User: The target is the Phage-Barnase-EndoU-ColicinE5/D-RelE like nuclease 3 domain-containing protein from Bacteria candidate phyla.

Target sequence: MINHDQQEYEQTKQLAINFFENNKEIKSLCFGNIRLNNHGLFHLIFKNKNCKRDLKNQIKRFQLLQYIKPVLKNMKYYQEYLEKIENIRVKNHGLIDFRHKIVKYWAFIAVINDRIRIKIILKKIGNGEIFFWSIIPYWKTKHYKDIRFISLHKGDLNED

Starting nanobody, numbered sequentially: QVQLVETGGGLVQAGGSLRLSCAASGSTSSINAMGWFRQAPGKEREFVATIYRVSGSTYYADSVKGRFTISRDNGKNMVYLQMHSLKPEDTAIYYCAAARGLDLFRPRYYDYWGQGTQVTVSS

Modelled complex:
């Protein structure tokens, strides 16, 4: 059991790393270009700096990366939006400082089939580029079920 | 519903090669991945290889990595398992399977199964 889980993890993690390396920029019908960078890659592994996701959770998120391009290429509208002020670590002349910046999140919710439903979350920090932040393997909401490429609804990004 | 039909099994000498094929028919657009499992006499069914429908990414059991290659023909709903450097311990019934979900390494997560094809590797 443990050996099989570790083998699955190493293979799927390497494919995720290769995906990010080979797709540093991807197309979005809604936003144009989206960055795939270490923010998103590390967020698939860590929920936050102190909380590594379990291996099964990481594996599922890695497996869903295959849907990012077709979903973002074909979806004109996001379904959820959140902006908030976050305290962002910045370097200033070799010193570490913190700045309050507006951070924006957009969610695209897609039904792939009767077993796979995903939420793709894009993020922007201040005036920076929009980048991939997260993909959630299961998403549950009382506001809509089994809806594909839907119009905007009130968002709830706290389920990430 | 999805029907899966395996072909290509048989008897082969150790060190030899064999190619298995799986044809999928029916509601194939719902499939996320197709793969191969095997079951030796008296043993549990075990994962061999799988391929994702959208990305074409492949996954292998460590016992077959480097010797087996899974591939597909997108236009014909066909999946292949090319087996090289076969060993007597590869002797098993090989099953094609298809999954609609994500958990691709355990048999219980596959929704559709073929009848199986026998592969026998002699010493």
């Amino acid at each position: 059991m443990i050996n099989h889980d570790q083998q699955e993890y190493e293979q799927t993690k390497q494919l995720a790393i290769n995906f990010f390396e080979n797709n540093k920029e991807i197309k979005s019908l809604c936003f144009g270009n989206i960055r795939l960078n270490n923010h998103g890659l590390f967020h698939l592994i860590f929920k936050n700096k102190n909380c590594k996701r379990d291996l099964k959770n990481q594996i599922k998120r890695f497996q869903l990366l295959q849907y990012i391009k077709p979903v973002l290429k074909n979806m004109k509208y996001y379904q959820e939006y959140l902006e908030k002020i976050e305290n962002i670590r910045v370097k200033n002349h070799g010193l570490i400082d913190f700045r309050h910046k507006i951070v924006k999140y957009w969610a695209f919710i897609a039904v792939i089939n009767d077993r796979i439903r995903i939420k793709i979350i894009l993020k922007k920090i201040g005036n920076g580029e929009i980048f991939f932040w997260s993909i959630i393997p299961y998403w549950k909401t009382k506001h809509y079920k089994d809806i594909r490429f839907i119009s905007l609804h009130k968002g709830d990004l706290n389920e990430d | 519903q999805v029907q899966l039909v395996e072909t290509g099994g048989g008897l082969v000498q150790a060190g030899g090669s064999l190619r298995l094929s799986c044809a999928a028919s029916g509601s194939t657009s719902s499939i996320n991945a197709m793969g191969w499992f095997r079951q030796a006499p008296g043993k549990e069914r075990e994962f061999v290889a799988t391929i994702y429908r959208v990305s074409g990414s492949t996954y292998y059991a460590d016992s077959v990595k480097g010797r087996f290659t899974i591939s597909r023909d997108n236009g014909k709903n066909m999946v292949y398992l090319q087996m090289h450097s076969l060993k007597p311990e590869d002797t098993a019934i090989y099953y094609c399977a298809a999954a609609r979900g994500l958990d691709l390494f355990r048999p219980r997560y596959y929704d559709y199964w073929g009848q199986g094809t026998q592969v026998t590797v002699s010493s």

Model: All structures and effects here come from computation, not from experiment.

User: Should G101F be considered a downgrade from the starting design?

Model: Yes, a large predicted downgrade. Gly101 in the binder's CDR3 only grazes target Arg115 and Ile116. With phenylalanine, no reliable complex emerges, perhaps because the loop needs glycine's small size or flexibility.

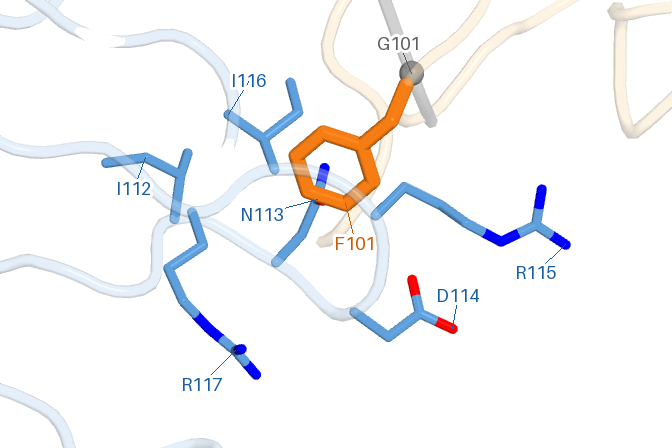
G101F overlaid on the earlier pose near target Arg115 and Ile116, with the old side chain gray, the new orange and target residues blue. Dashes in these pictures mark polar contacts in a single prediction; the discussion ignores those that don't recur across predictions.

User: What's the verdict on Y59D?

Model: Unfavourable, with much weaker predicted binding. Tyr59 in CDR2 lies against target Gln11, Thr12 and Leu15. Aspartate leaves the placement uncertain, probably because a short, charged group cannot cover that helical surface.

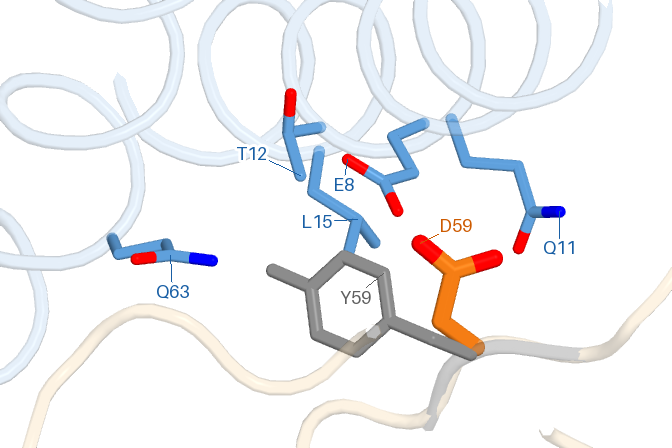
Y59D overlaid on the earlier pose near target Gln11, Thr12 and Leu15.

User: Tell me what L102V does to affinity.

Model: It lowers predicted affinity sharply. Leu102 in CDR3 nestles against target Lys60 and Leu64. Valine gives no dependable pose and may be too short to fill that space.

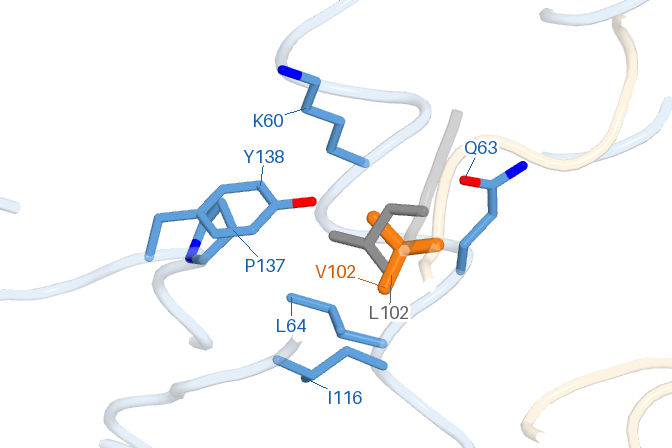
L102V near target Lys60 and Leu64.

User: Would S57T be a gain or a loss?

Model: Neither, in the predictions, so Ser57 stays. Both small polar residues touch target Leu15 from CDR2. Elsewhere, binder Arg106 gains a salt bridge to target Glu8 while binder Asn32 loses its hydrogen bond to target Gln66, possibly an even trade.

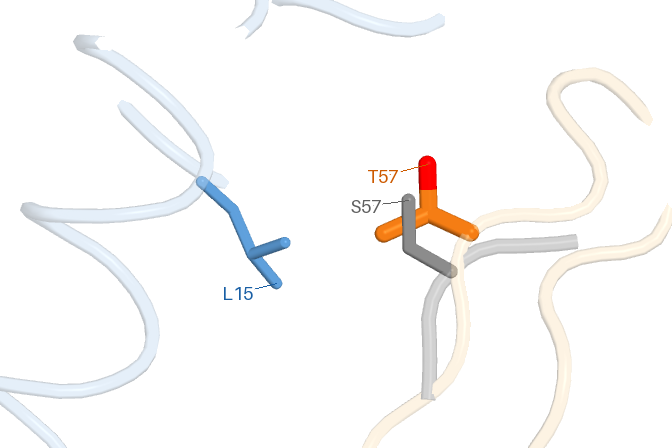
S57T beside target Leu15.

User: Is S57P a downgrade?

Model: Yes, a steep one in the model. Serine rests on target Leu15, whereas the proline candidate finds no convincing placement. Proline restricts the backbone and lacks an amide hydrogen, which may distort CDR2.

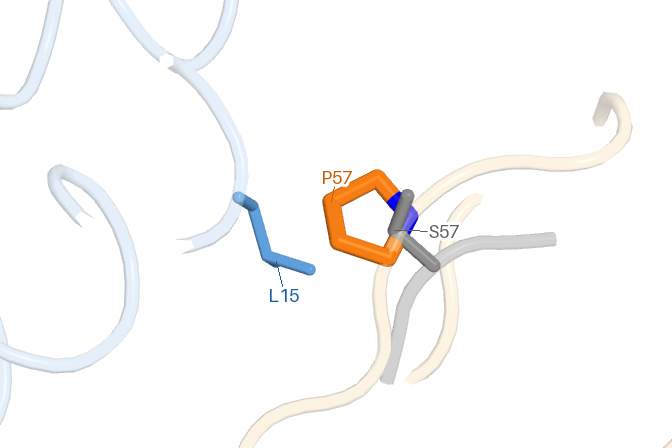
S57P overlaid on the earlier pose beside target Leu15.

User: What's the verdict on S55G/G101L?

Model: Strongly unfavourable for predicted binding. Binder Ser55 makes a backbone hydrogen bond to target Gln66, and Gly101 skims target Arg115 and Ile116. The candidate has no reliable pose. Bulk at 101 is a suspect, given G101F, but the swaps aren't separated.

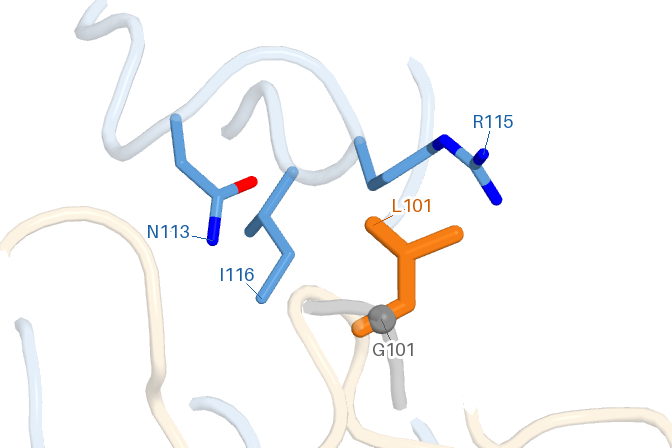
G101L overlaid on the earlier pose near target Arg115 and Ile116.

User: What does Y52F/Y59L do to affinity?

Model: It raises predicted affinity greatly, and this becomes the working design. In CDR2, Phe52 gives up tyrosine's hydrogen bond to target Gln63 but still lies against Gln63 and Gln66. Leu59 keeps contact with target Gln11 and Thr12, though not Leu15.

Backbone hydrogen bonds appear from binder Val54 to target Gln66 and from binder Leu104 to target Glu8. The trimmer nonpolar side chains may let the loops settle better, but neither swap can be credited alone.

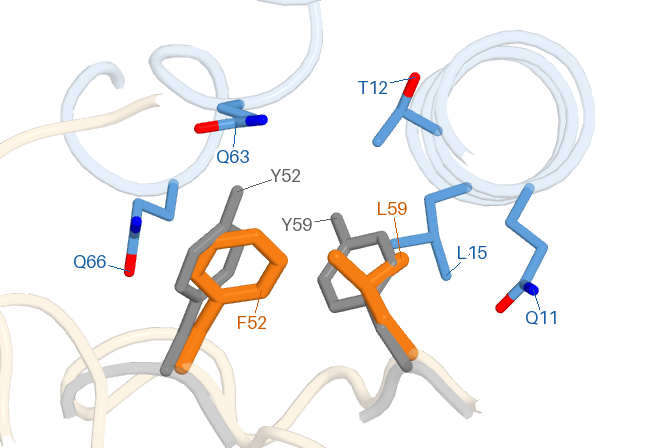
Y52F/Y59L among target Gln11, Thr12, Leu15, Gln63 and Gln66.

User: Would S57D be a gain or a loss?

Model: A predicted gain, and it joins the working design. Aspartate touches target Leu15 as serine does. Binder Leu59 shifts from target Thr12 to Leu15, and binder Leu102 loses contact with target Gln63. Near target Glu8, binder Arg106 forms a salt bridge and binder Asp103 no longer sits close. The benefit may therefore be indirect, through better charge pairing.

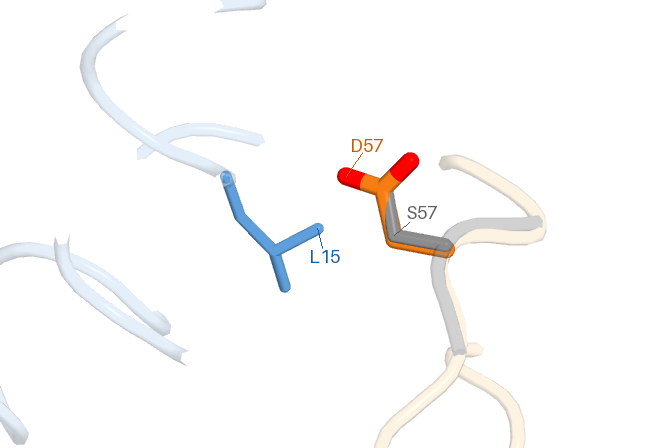
S57D beside target Leu15.

User: Should R100V/L104I count as a downgrade?

Model: No, a predicted upgrade, and both CDR3 swaps are kept. Arg100 pairs with target Asp114 but sits near the similarly charged Arg115. Valine gives up the salt bridge, removes that repulsion, keeps the backbone hydrogen bond to target Asn113, and rests against Asn113 and Arg115.

Ile104 has less contact with target Gln63 than leucine has. Gln63 now hydrogen-bonds to binder Asn32 and the Leu102 backbone in place of the Asp103 backbone. Charge relief and this rearrangement could both contribute.

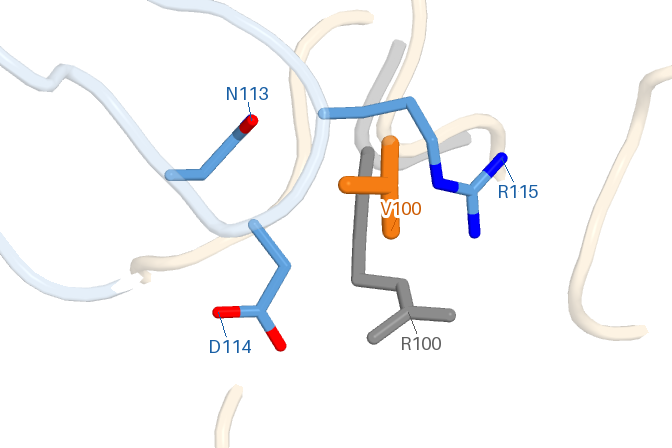
R100V near target Asn113, Asp114 and Arg115.

User: What's the verdict on I104T?

Model: Unfavourable, with far weaker computed binding. Isoleucine only brushes target Gln63, and threonine brushes Gln63 and Glu8. However, Gln63 trades its hydrogen bonds with binder Asn32 and Leu102 for one with Asp103, and binder Val100 loses packing against target Asn113. A nonpolar side chain at 104 may help shape CDR3.

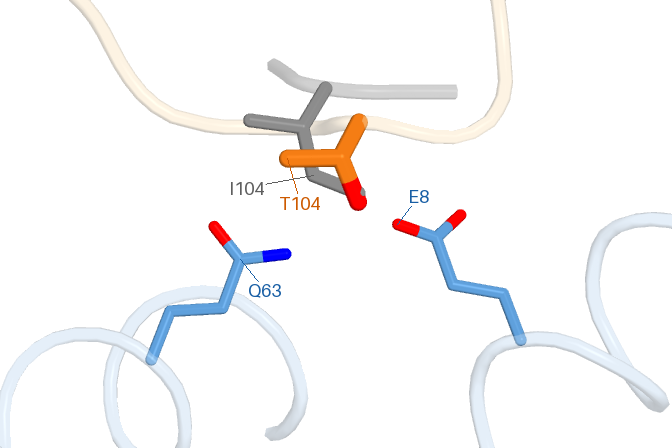
I104T near target Glu8 and Gln63.

User: Tell me what S55F/I104Y does to affinity.

Model: It lowers expected affinity greatly. Binder Ser55 bonds to target Gln66 through its backbone, and Ile104 lies at the edge of target Gln63. With both aromatic, no trustworthy complex forms in the model. Either ring might crowd its loop.

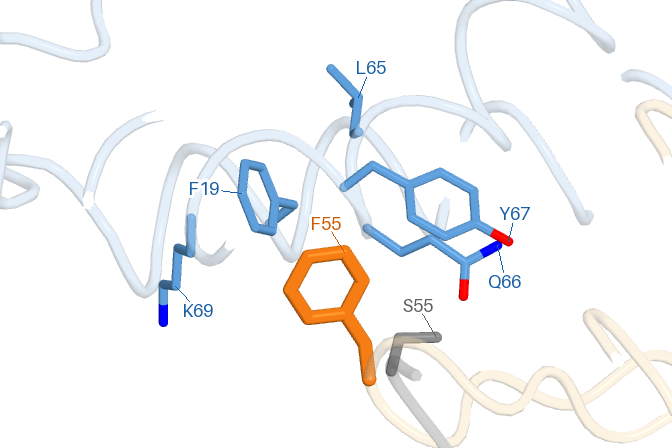
S55F overlaid on the earlier pose near target Gln66 and Tyr67.

User: Would L102V be a gain or a loss in the current working design?

Model: A predicted loss. Binder Leu102 contacts target Lys60, Gln63, Leu64 and Ile116. Valine keeps the backbone hydrogen bond to Gln63, but its packing shrinks to Leu64 and Ile116, and binder Asn32 loses its bond to Gln63. Leucine's extra reach again seems to matter.

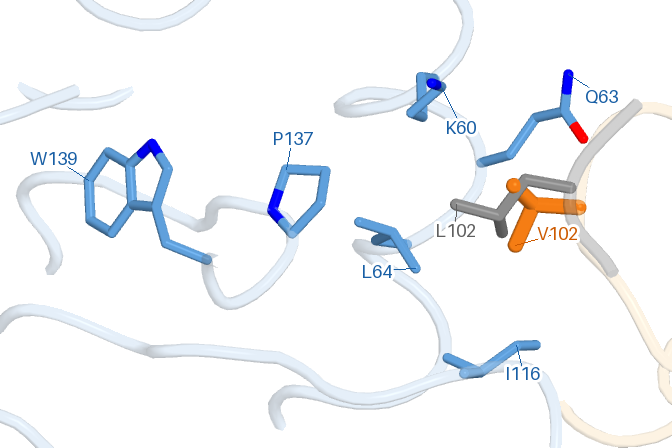
L102V among target Lys60, Gln63, Leu64 and Ile116.

User: Is L59I a downgrade?

Model: No, essentially a lateral move in the predictions, so Leu59 stays. Both isomers cover target Gln11 and Leu15, suggesting that branching matters little here.

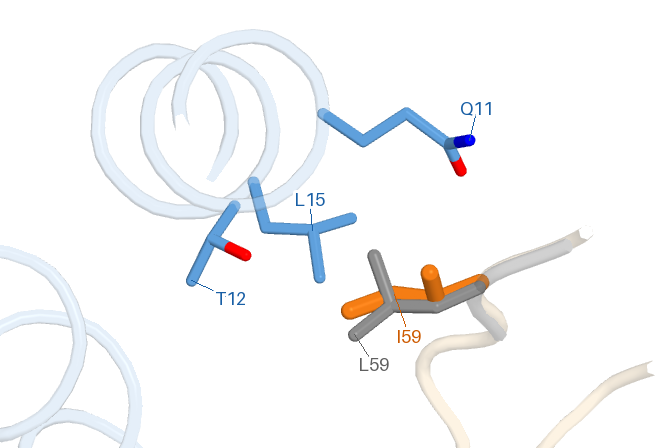
L59I near target Gln11, Thr12 and Leu15.

User: What's the verdict on D57L/L102T?

Model: Very unfavourable for modelled binding. Binder Asp57 touches target Leu15, while Leu102 fills the patch around target Leu64 and Ile116. The candidate cannot be placed reliably. Short, polar threonine seems ill suited to that patch, though Leu57 may share the blame.

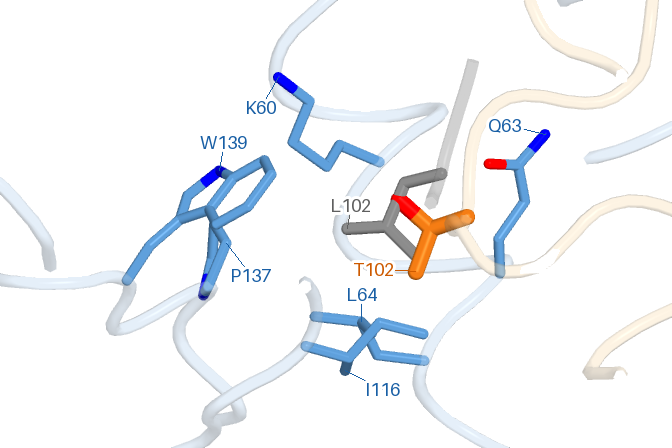
L102T near target Lys60, Gln63, Leu64 and Ile116.

User: What does D57I do to affinity?

Model: It lowers predicted affinity sharply. Isoleucine still touches target Leu15, and binder Phe105 gains contact with target Thr12. But binder Val54 loses its packing and backbone bond with target Gln66, and binder Asn32 its bond to target Gln63. A larger nonpolar residue may shift CDR2 off that helix.

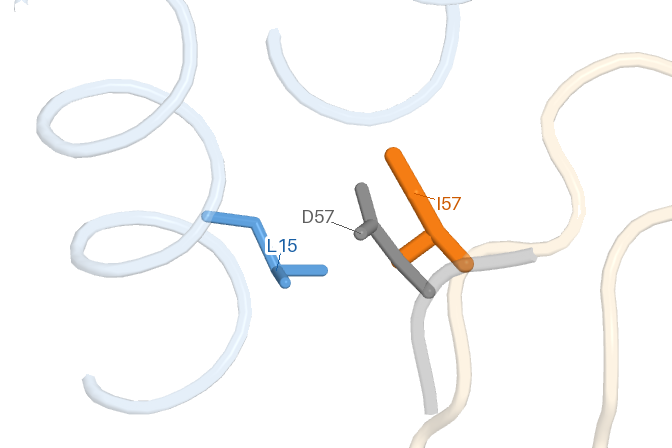
D57I beside target Leu15.

User: Would L102K/I104L be a gain or a loss?

Model: A large predicted loss, with no credible pose. Binder Leu102 nestles among target Lys60, Leu64 and Ile116, and Ile104 grazes target Gln63. Earlier designs tolerate Leu104, so lysine is the likelier cause, bringing positive charge to a greasy patch beside Lys60.

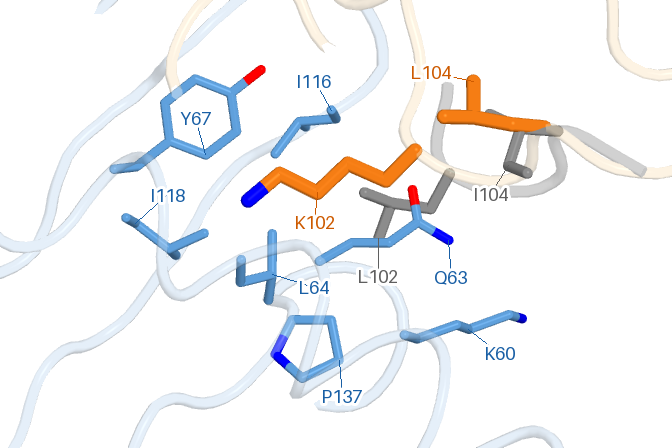
L102K/I104L overlaid on the earlier pose near target Lys60, Gln63, Leu64 and Ile116.

User: Should G101Y/D103E be considered a downgrade?

Model: Yes, a large predicted downgrade. Binder Gly101 and Asp103 hardly contact the target. Tyr101 packs and hydrogen-bonds with target Arg115, while Glu103 forms a salt bridge to target Lys60 and a backbone bond to Gln63. Binder Phe52 also reaches target Leu15, though binder Asn32 loses its bond to Gln63. These mostly added contacts don't explain the drop; loop strain from replacing glycine is one possibility.

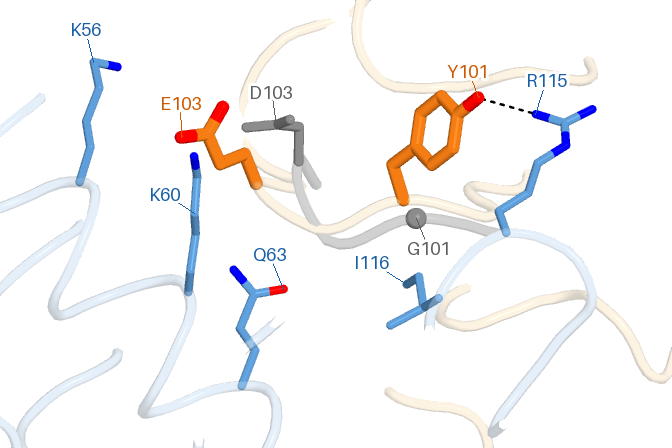
G101Y/D103E near target Lys60, Gln63 and Arg115.

User: Which design is best overall, and what does this target want?

Model: The best carries Y52F/S57D/Y59L/R100V/L104I. It has a confidently modelled interface and is predicted to bind far better than the start.

Final sequence: QVQLVETGGGLVQAGGSLRLSCAASGSTSSINAMGWFRQAPGKEREFVATIFRVSGDTLYADSVKGRFTISRDNGKNMVYLQMHSLKPEDTAIYYCAAAVGLDIFRPRYYDYWGQGTQVTVSS

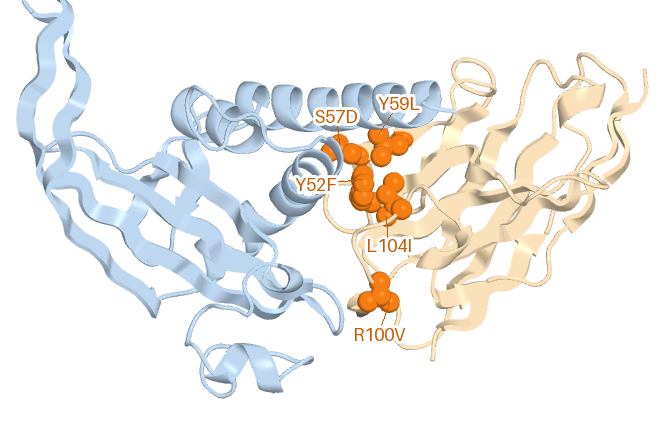
The final complex, with the target pale blue, the binder pale orange and changed side chains as orange spheres.

The predictions favor leucine at binder position 102, reaching target Lys60, Gln63, Leu64 and Ile116. Along that target helix, binder Asn32 hydrogen-bonds to Gln63, Gln66 and Tyr67, the Val54 and Ser55 backbones hold Gln66, and Phe52 supplies an aromatic face.

Against target Gln11 and Leu15, they favor leucine or isoleucine at binder 59 and a small polar residue at 57, preferably aspartate. Near target Arg115, the best design has uncharged Val100 and a salt bridge from Asp111. Gly101 and an aliphatic residue at 104 appear to support CDR3 despite little direct contact.

They disfavor bulk at binder 101, shorter residues and probably polar ones at 102, aspartate at 59, proline or larger hydrophobes at 57, and threonine at 104.